Side-chain replacements in a minibinder against a DUF4364 protein

The starting design was a 79-residue minibinder that lay against a DUF4364 domain-containing protein from the Terrabacteria group, pairing a short strand with a target strand and resting its second helix along the target's helices.

Target sequence: MRQQEGGEIILCGSSAYTRKYYLNQEFEGLPESIKDDLKIMCVLYTEDIGGVLTLLFDSEGRLQFRTGADEGDLLYDDIGSVLKVKQLRRTRQELLESLELYFKVFFLGEEISPEDVEE

Starting design: QSKEEIIKEIIILMKEIEQRGKESAELNNYIIDYDDNNGGIQEIDYEKYSKKGRKLQKKLKGAVQLIVKIMKLIKKLLQ

Folding the sequences together gives this model.
């Protein structure tokens, strides 16, 4: 609900600090295996790297990884974070591209008014 | 590829996912805590996911790949 900041829509995220995983309830309609795989991916990231990981769709429907750490987390591995995100983009490419397809077809289709459809 | 051929392929893939449904239920019992979502928020059990999550992610790969194929076929139907 609400999480549209600058046209971005949060998909999910996890935090090593709070030990919580969040899935935006607007995406509860995703297949269960996809939701399971997303949760496992996020949890394993915060186990290996720590900090906070957020997956979101930008205003053009592209899936983005947003990482971060608390200001006082002096052990946070900024370089490891960047490398892990690059690794995930390579190794999970088909999953991520299909999430972008789901978003554009099912999520954005519901937000596009009838007058925007010229087909 | 005709729309009818695409629909037939989707049906075949959905039947394969149904056959794997028994395995998916077992995976859910091992990893996914089905406590009611509290606004979409769930507690993380790092020990559970560290020990079993990597193994179950491999088992989920097949089911995820089938779903990805179905989503790509749906895209073709909508073009």
């Amino acid at each position: 609900m609400r999480q549209q900041e600058g046209g971005e829509i949060i998909l999910c995220g996890s935090s090593a600090y709070t030990r919580k995983y969040y899935l935006n309830q607007e995406f509860e309609g995703l297949p269960e295996s996809i939701k399971d795989d997303l949760k496992i991916m996020c949890v394993l990231y915060t186990e290996d790297i720590g900090g906070v990981l957020t997956l979101l769709f930008d205003s053009e429907g592209r899936l983005q990884f947003r990482t971060g750490a608390d200001e006082g987390d002096l052990l946070y591995d900024d370089i490891g974070s960047v490398l892990k995100v690059k690794q995930l983009r390579r190794t999970r490419q088909e999953l991520l591209e299909s999430l972008e397809l789901y978003f554009k077809v099912f999520f954005l289709g519901e937000e596009i008014s009838p007058e925007d459809v010229e087909e | 590829q005709s729309k009818e051929e695409i629909i037939k392929e989707i049906i075949i893939l959905m039947k394969e996912i149904e056959q794997r449904g028994k395995e998916s239920a077992e995976l859910n019992n091992y990893i996914i805590d089905y406590d009611d979502n509290n606004g979409g928020i769930q507690e993380i059990d790092y020990e559970k996911y560290s020990k079993k999550g990597r193994k179950l992610q491999k088992k989920l790969k097949g089911a995820v790949q089938l779903i990805v194929k179905i989503m790509k076929l749906i895209k073709k139907l909508l073009q």

Binder Q42 and I44 formed backbone hydrogen bonds with target Y21 and R19. The second helix ran from binder Y46, beside target V43, T46 and E47, to binder L78 at target V105. All structures and outcomes here were computed, and none was confirmed by experiment. Each trial made replacements in the best design so far.

Trial 1 combined I44T and L60A, and the variant was predicted to be a weaker binder. In the strand, I44 had touched target R19, K20, Y21 and V43, while L60 in the second helix had met target S33 and D36. Both replacements removed nonpolar surface, but no reliable complex emerged and their effects could not be separated.

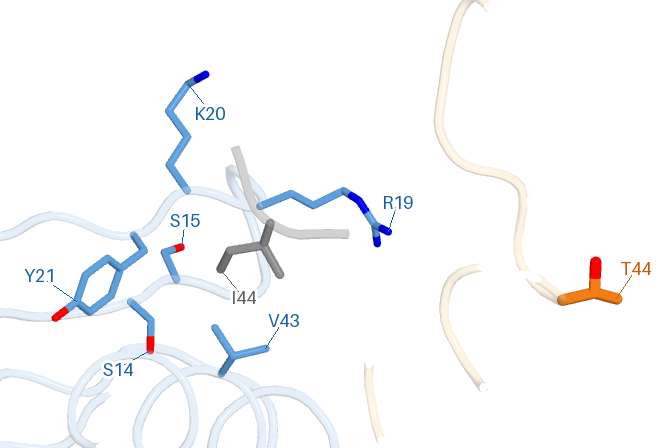
I44T laid onto the earlier pose near target R19, Y21 and V43, with the old side chain gray, the new one orange and target residues blue. These views use one predicted model apiece and draw its polar contacts as dashes; some don't hold up in repeat predictions, and the text doesn't count them.

Trial 2 paired E43N with V64A, and modelled target engagement fell. Strand residue E43 had formed a salt bridge with target K20, and helical V64 had rested against target S33, I34 and D37. Losing either the charge or the bulk may have mattered, although the variant's placement was too uncertain to tell.

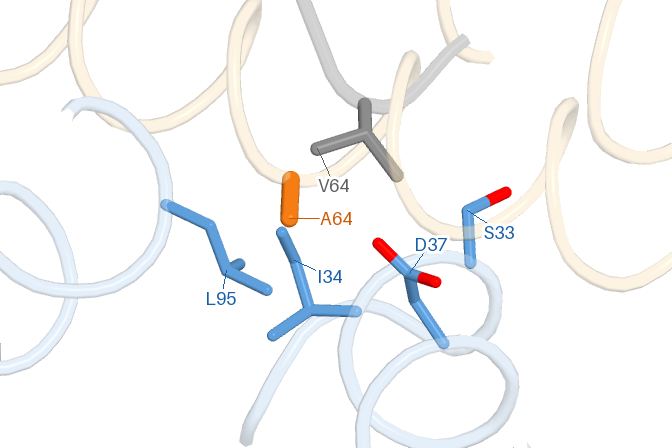
V64A laid onto the earlier pose beside target S33, I34, D37 and L95.

In trial 3, D33N and Y46F shifted predicted binding unfavorably. Binder loop residue D33 had no consistent partner on the target, whereas Y46 had lain against target R19, V43 and E47 and hydrogen-bonded to T46. The missing tyrosine hydroxyl was a plausible cause, but it was not tested alone and the variant had no dependable pose.

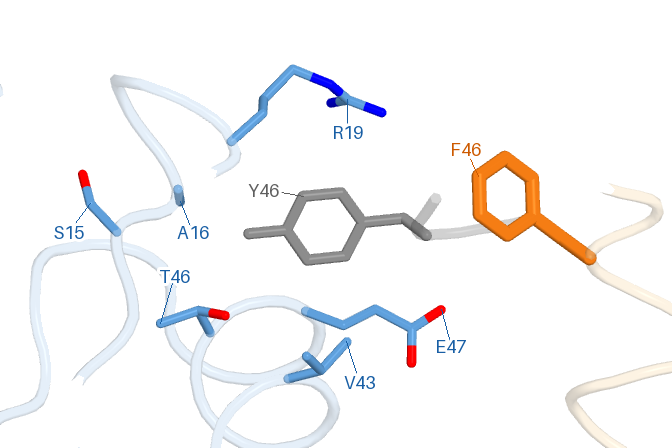
Y46F laid onto the earlier pose among target R19, V43, T46 and E47.

Trial 4 introduced I32W, which behaved as a poorer binder in the prediction. The loop isoleucine had touched target D36. The much larger indole may not have fitted there, though no trustworthy arrangement of the complex was available to show it.

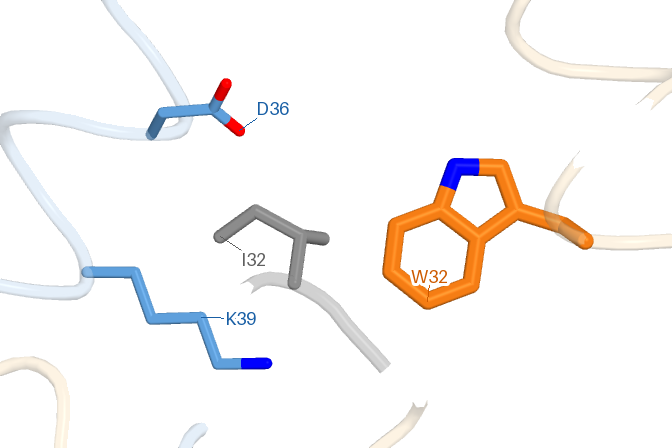
I32W laid onto the earlier pose near target D36 and K39.

With L60P in trial 5, computed engagement was reduced, and the starting design remained the best so far. Proline removed the leucine that had met target S33 and D36, and it lacks the backbone hydrogen bond donor that a helix uses. The helix may therefore have been disturbed, but the variant could not be placed reliably.

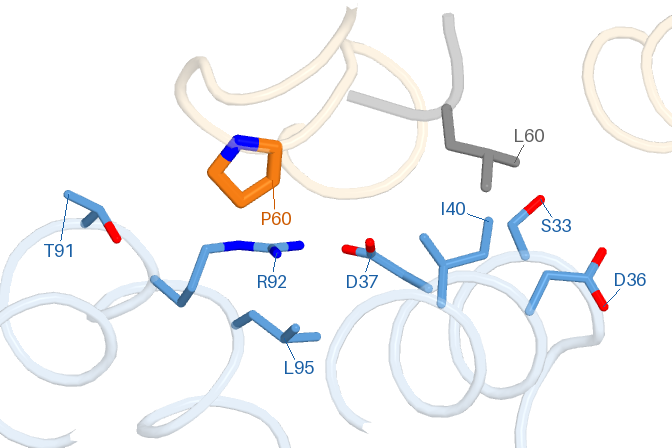
L60P laid onto the earlier pose beside target S33, D36, D37 and I40.

In trial 6, Y49F moved predicted binding favorably and was carried forward. This ring, early in the second helix, lost its hydrogen bond to target K39 but stayed against K39, I40 and V43, a largely nonpolar surface that may suit phenylalanine better. Elsewhere, binder S24 and L27 gained contact with target D36, while binder E43 lost its salt bridge and I44 its packing against target R19 and K20.

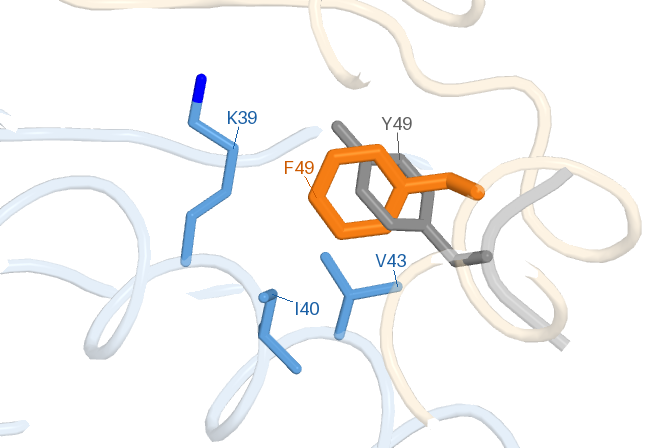
Y49F with target K39, I40 and V43.

Trial 7 made Y46N, giving a variant predicted to bind far worse. In the best design so far, the tyrosine hydrogen-bonded to target T46 and the backbone of S15 while contacting A16, R19, V43 and E47. Asparagine is probably too short to span that site, and no credible bound pose was found.

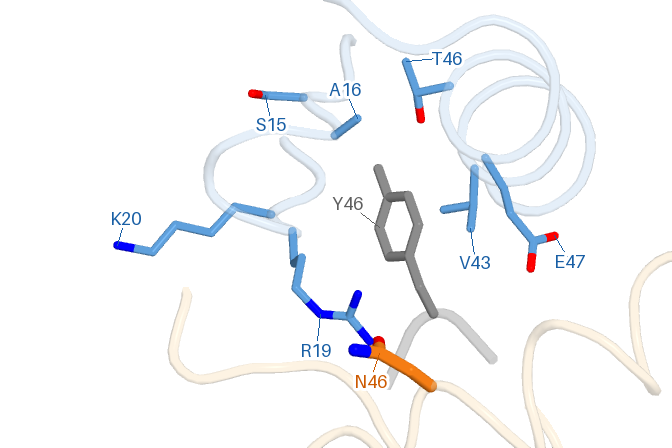
Y46N laid onto the earlier pose among target S15, R19, T46 and E47.

After E43L in trial 8, modelled engagement was comparable to that of the best design so far, and the replacement was not kept. The glutamate by now only grazed target R19 and K20, and leucine settled against R19. This suggested that the charge at this strand position contributed little.

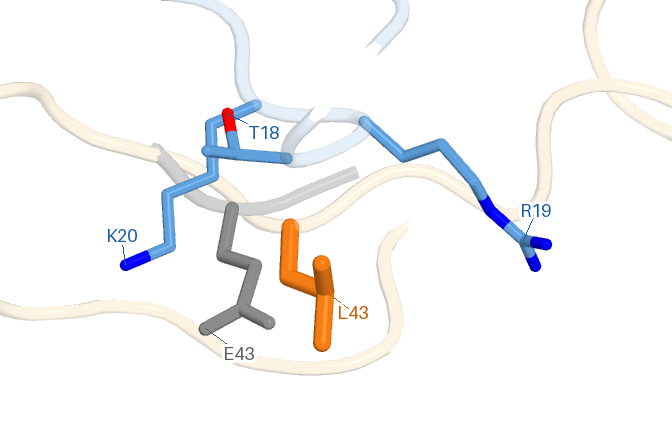
E43L beside target T18, R19 and K20.

In trial 9, V68K produced a large favorable shift in predicted binding and was retained. Valine in the second helix had scarcely reached target E94 and S98, whereas the longer, positive lysine formed a salt bridge with target E97. Matching this acidic patch probably explained the gain. Binder I17 also picked up target I34, and binder L60 lost contact with target D36.

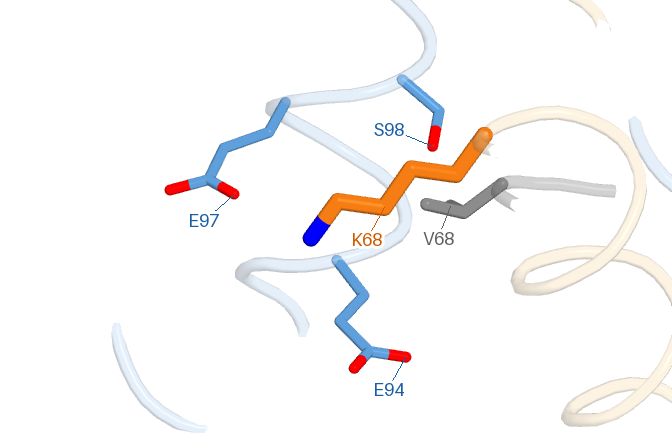
V68K with target E94, E97 and S98.

Trial 10 combined I44L and Y46R, and the result was modelled as a much weaker binder. I44 had packed against target Y21 and V43, and Y46 had occupied the neighboring site. Arginine there would have traded the ring for a positive charge near target R19, but with no reliable pose this trial alone could not apportion the loss.

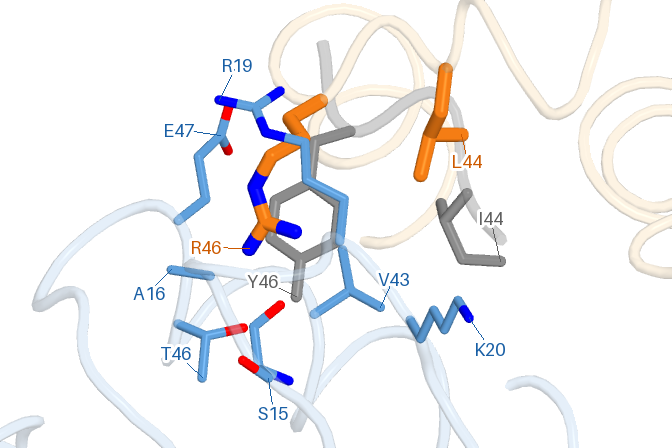
Y46R and I44L laid onto the earlier pose near target R19, V43, T46 and E47.

Trial 11 brought Q65K and I67F together. Predicted engagement improved, and both were carried forward. Within the second helix, Q65 had only brushed target E94, and K65 found no steady partner. I67 had touched target P31 and I34, which phenylalanine retained while also reaching L30, S98 and Y102. Binder K75 gained contact with target L101 as well. Fuller packing by the ring was the likelier cause, although neither replacement was tested alone.

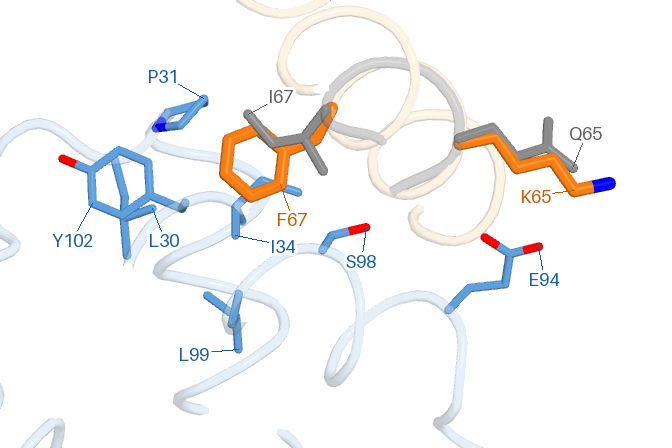
I67F and Q65K with target L30, P31, I34, E94, S98 and Y102.

In trial 12, M71W left predicted binding about where it was and was set aside. Tryptophan met the same hydrophobic stretch of target helix as methionine: L101, Y102, V105 and F106. Binder K72 gained target L101, while binder K75 exchanged it for V105. The patch apparently accepted a larger side chain without rewarding it.

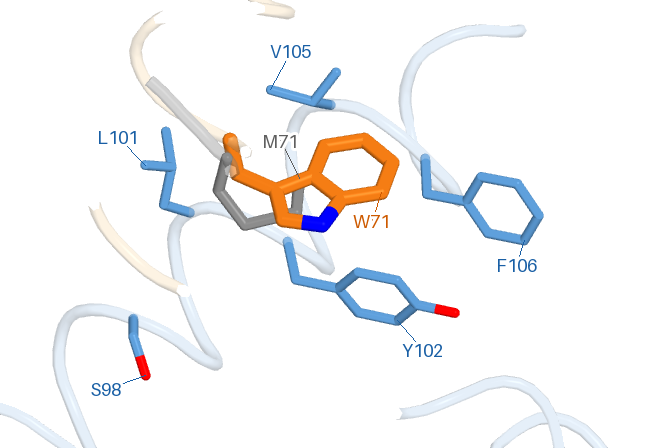
M71W against target L101, Y102, V105 and F106.

Trial 13 made I44V, which behaved as a roughly equivalent binder in the prediction, so isoleucine stayed. Valine preserved the backbone hydrogen bond with target R19 but gave up the packing against Y21 and V43. Strand pairing may thus have mattered more here than those side-chain contacts.

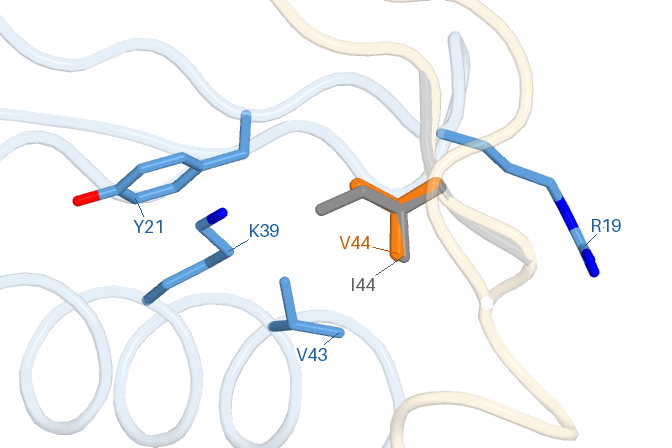
I44V near target R19, Y21 and V43.

With K75F in trial 14, computed engagement was little changed, and lysine was retained. Near the end of the second helix, K75 had lain against target L101, I112 and V117, whereas phenylalanine touched L101 and V105. One set of nonpolar contacts seemed simply to substitute for another.

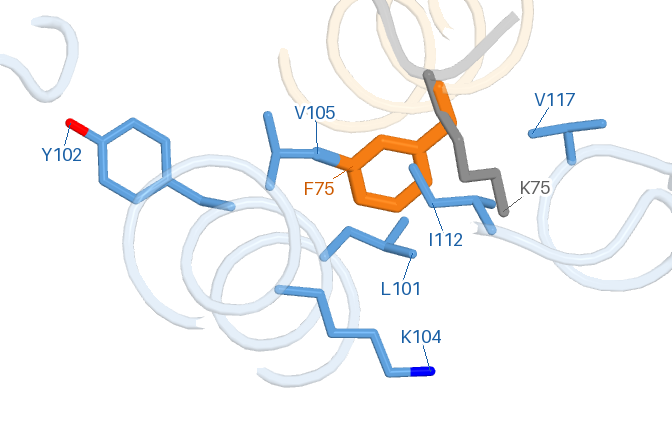
K75F with target L101, V105, I112 and V117.

In trial 15, Y46D shifted predicted binding sharply for the worse. Aspartate lost the tyrosine's packing and hydrogen bonds and put a negative charge close to target E47, where repulsion was likely. The binder also moved: its I17, S24 and L27 lost contacts with target I34 and D36, while its G21 met target S33 and its Y34 met target R19 and K20.

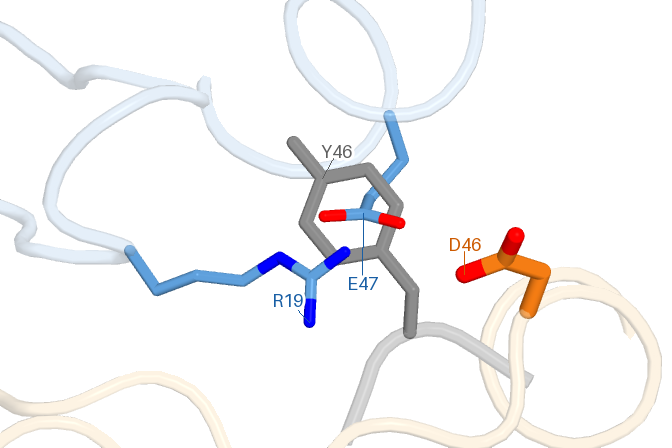
Y46D near target R19 and E47, with the old binder laid onto the new pose.

Trial 16 tested I44L alone, and the variant was predicted to bind about as well as the best design so far, which stayed unchanged. Like valine, leucine held the backbone bond to target R19 without packing against Y21 and V43, and binder E43 gained contact with target K20. This tolerance pointed to Y46R as the main liability in trial 10, although that trial used an earlier design.

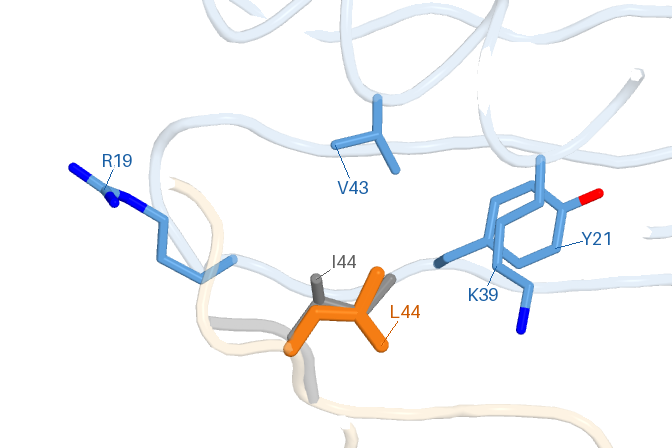
I44L near target R19, Y21 and V43.

Following Y46L in trial 17, modelled engagement declined. Leucine retained only target R19 among the tyrosine's partners. Nearby, binder S50 went from hydrogen bonding with target E47 to merely touching it, and binder R54 lost its salt bridge to the same residue. Hydrophobic character alone appeared insufficient at this position.

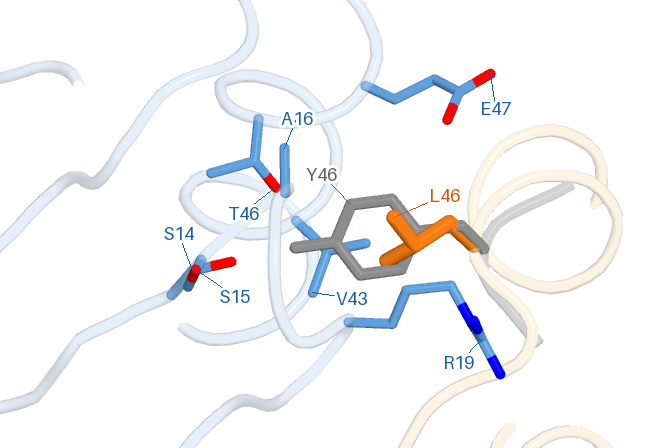
Y46L among target S15, R19, V43, T46 and E47.

In trial 18, I17V left predicted binding essentially unchanged and was not adopted. Isoleucine in the first helix had contacted target P31 and I34, while the shorter valine reached only P31. Binder V64 gained contact with target I34, which may have compensated.

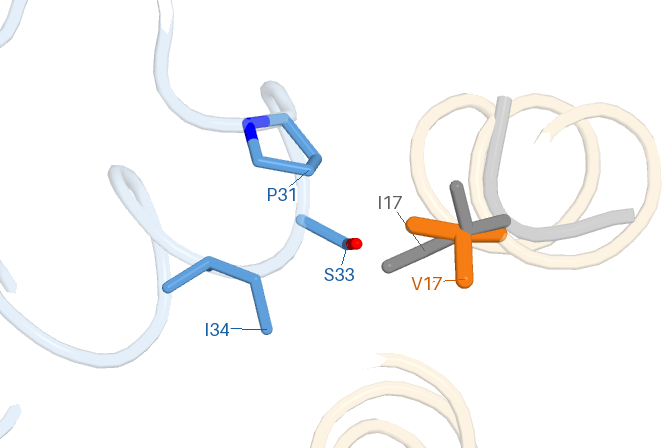
I17V beside target P31, S33 and I34.

The best design overall came from trial 11 and carried Y49F, Q65K, I67F and V68K. It ranked far above the start in predicted binding, and its interface was modelled with confidence.

Final design: QSKEEIIKEIIILMKEIEQRGKESAELNNYIIDYDDNNGGIQEIDYEKFSKKGRKLQKKLKGAVKLFKKIMKLIKKLLQ

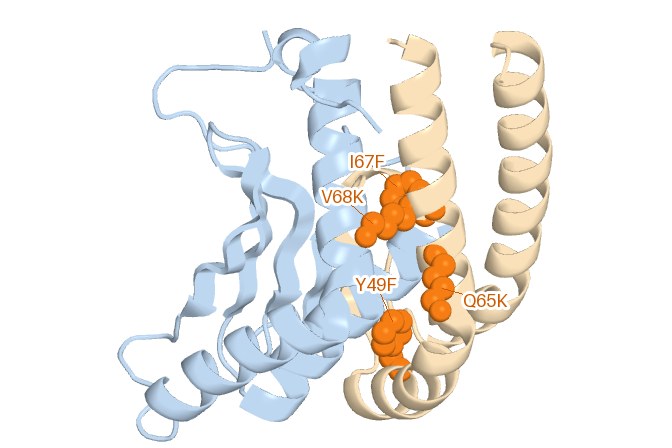
The whole final complex, with the target pale blue, the binder pale orange and the side chains that differ from the start as orange spheres.

For this target, the predictions favored tyrosine at binder position 46, where it combined ring packing with hydrogen bonds to target S15 and T46. They also favored phenylalanine at 49 against target K39, I40 and V43, and a long, positive side chain at 68 within reach of target E97. Phenylalanine at 67, introduced together with K65, filled out the patch around target L30, I34 and Y102. Backbone pairing through binder Q42 and I44 persisted in the final model, as did polar contacts from binder S50 and R54 to the target's acidic E47 and D48.

Binder position 44 accepted isoleucine, valine or leucine, while leucine at 43, valine at 17 and aromatic rings at 71 or 75 brought no predicted advantage. The predictions argued most strongly against short polar or charged side chains at 46, and also against leucine there, tryptophan at 32 and proline at 60. The pairs I44T with L60A, E43N with V64A, and D33N with Y46F were disfavored too, without either member being singled out.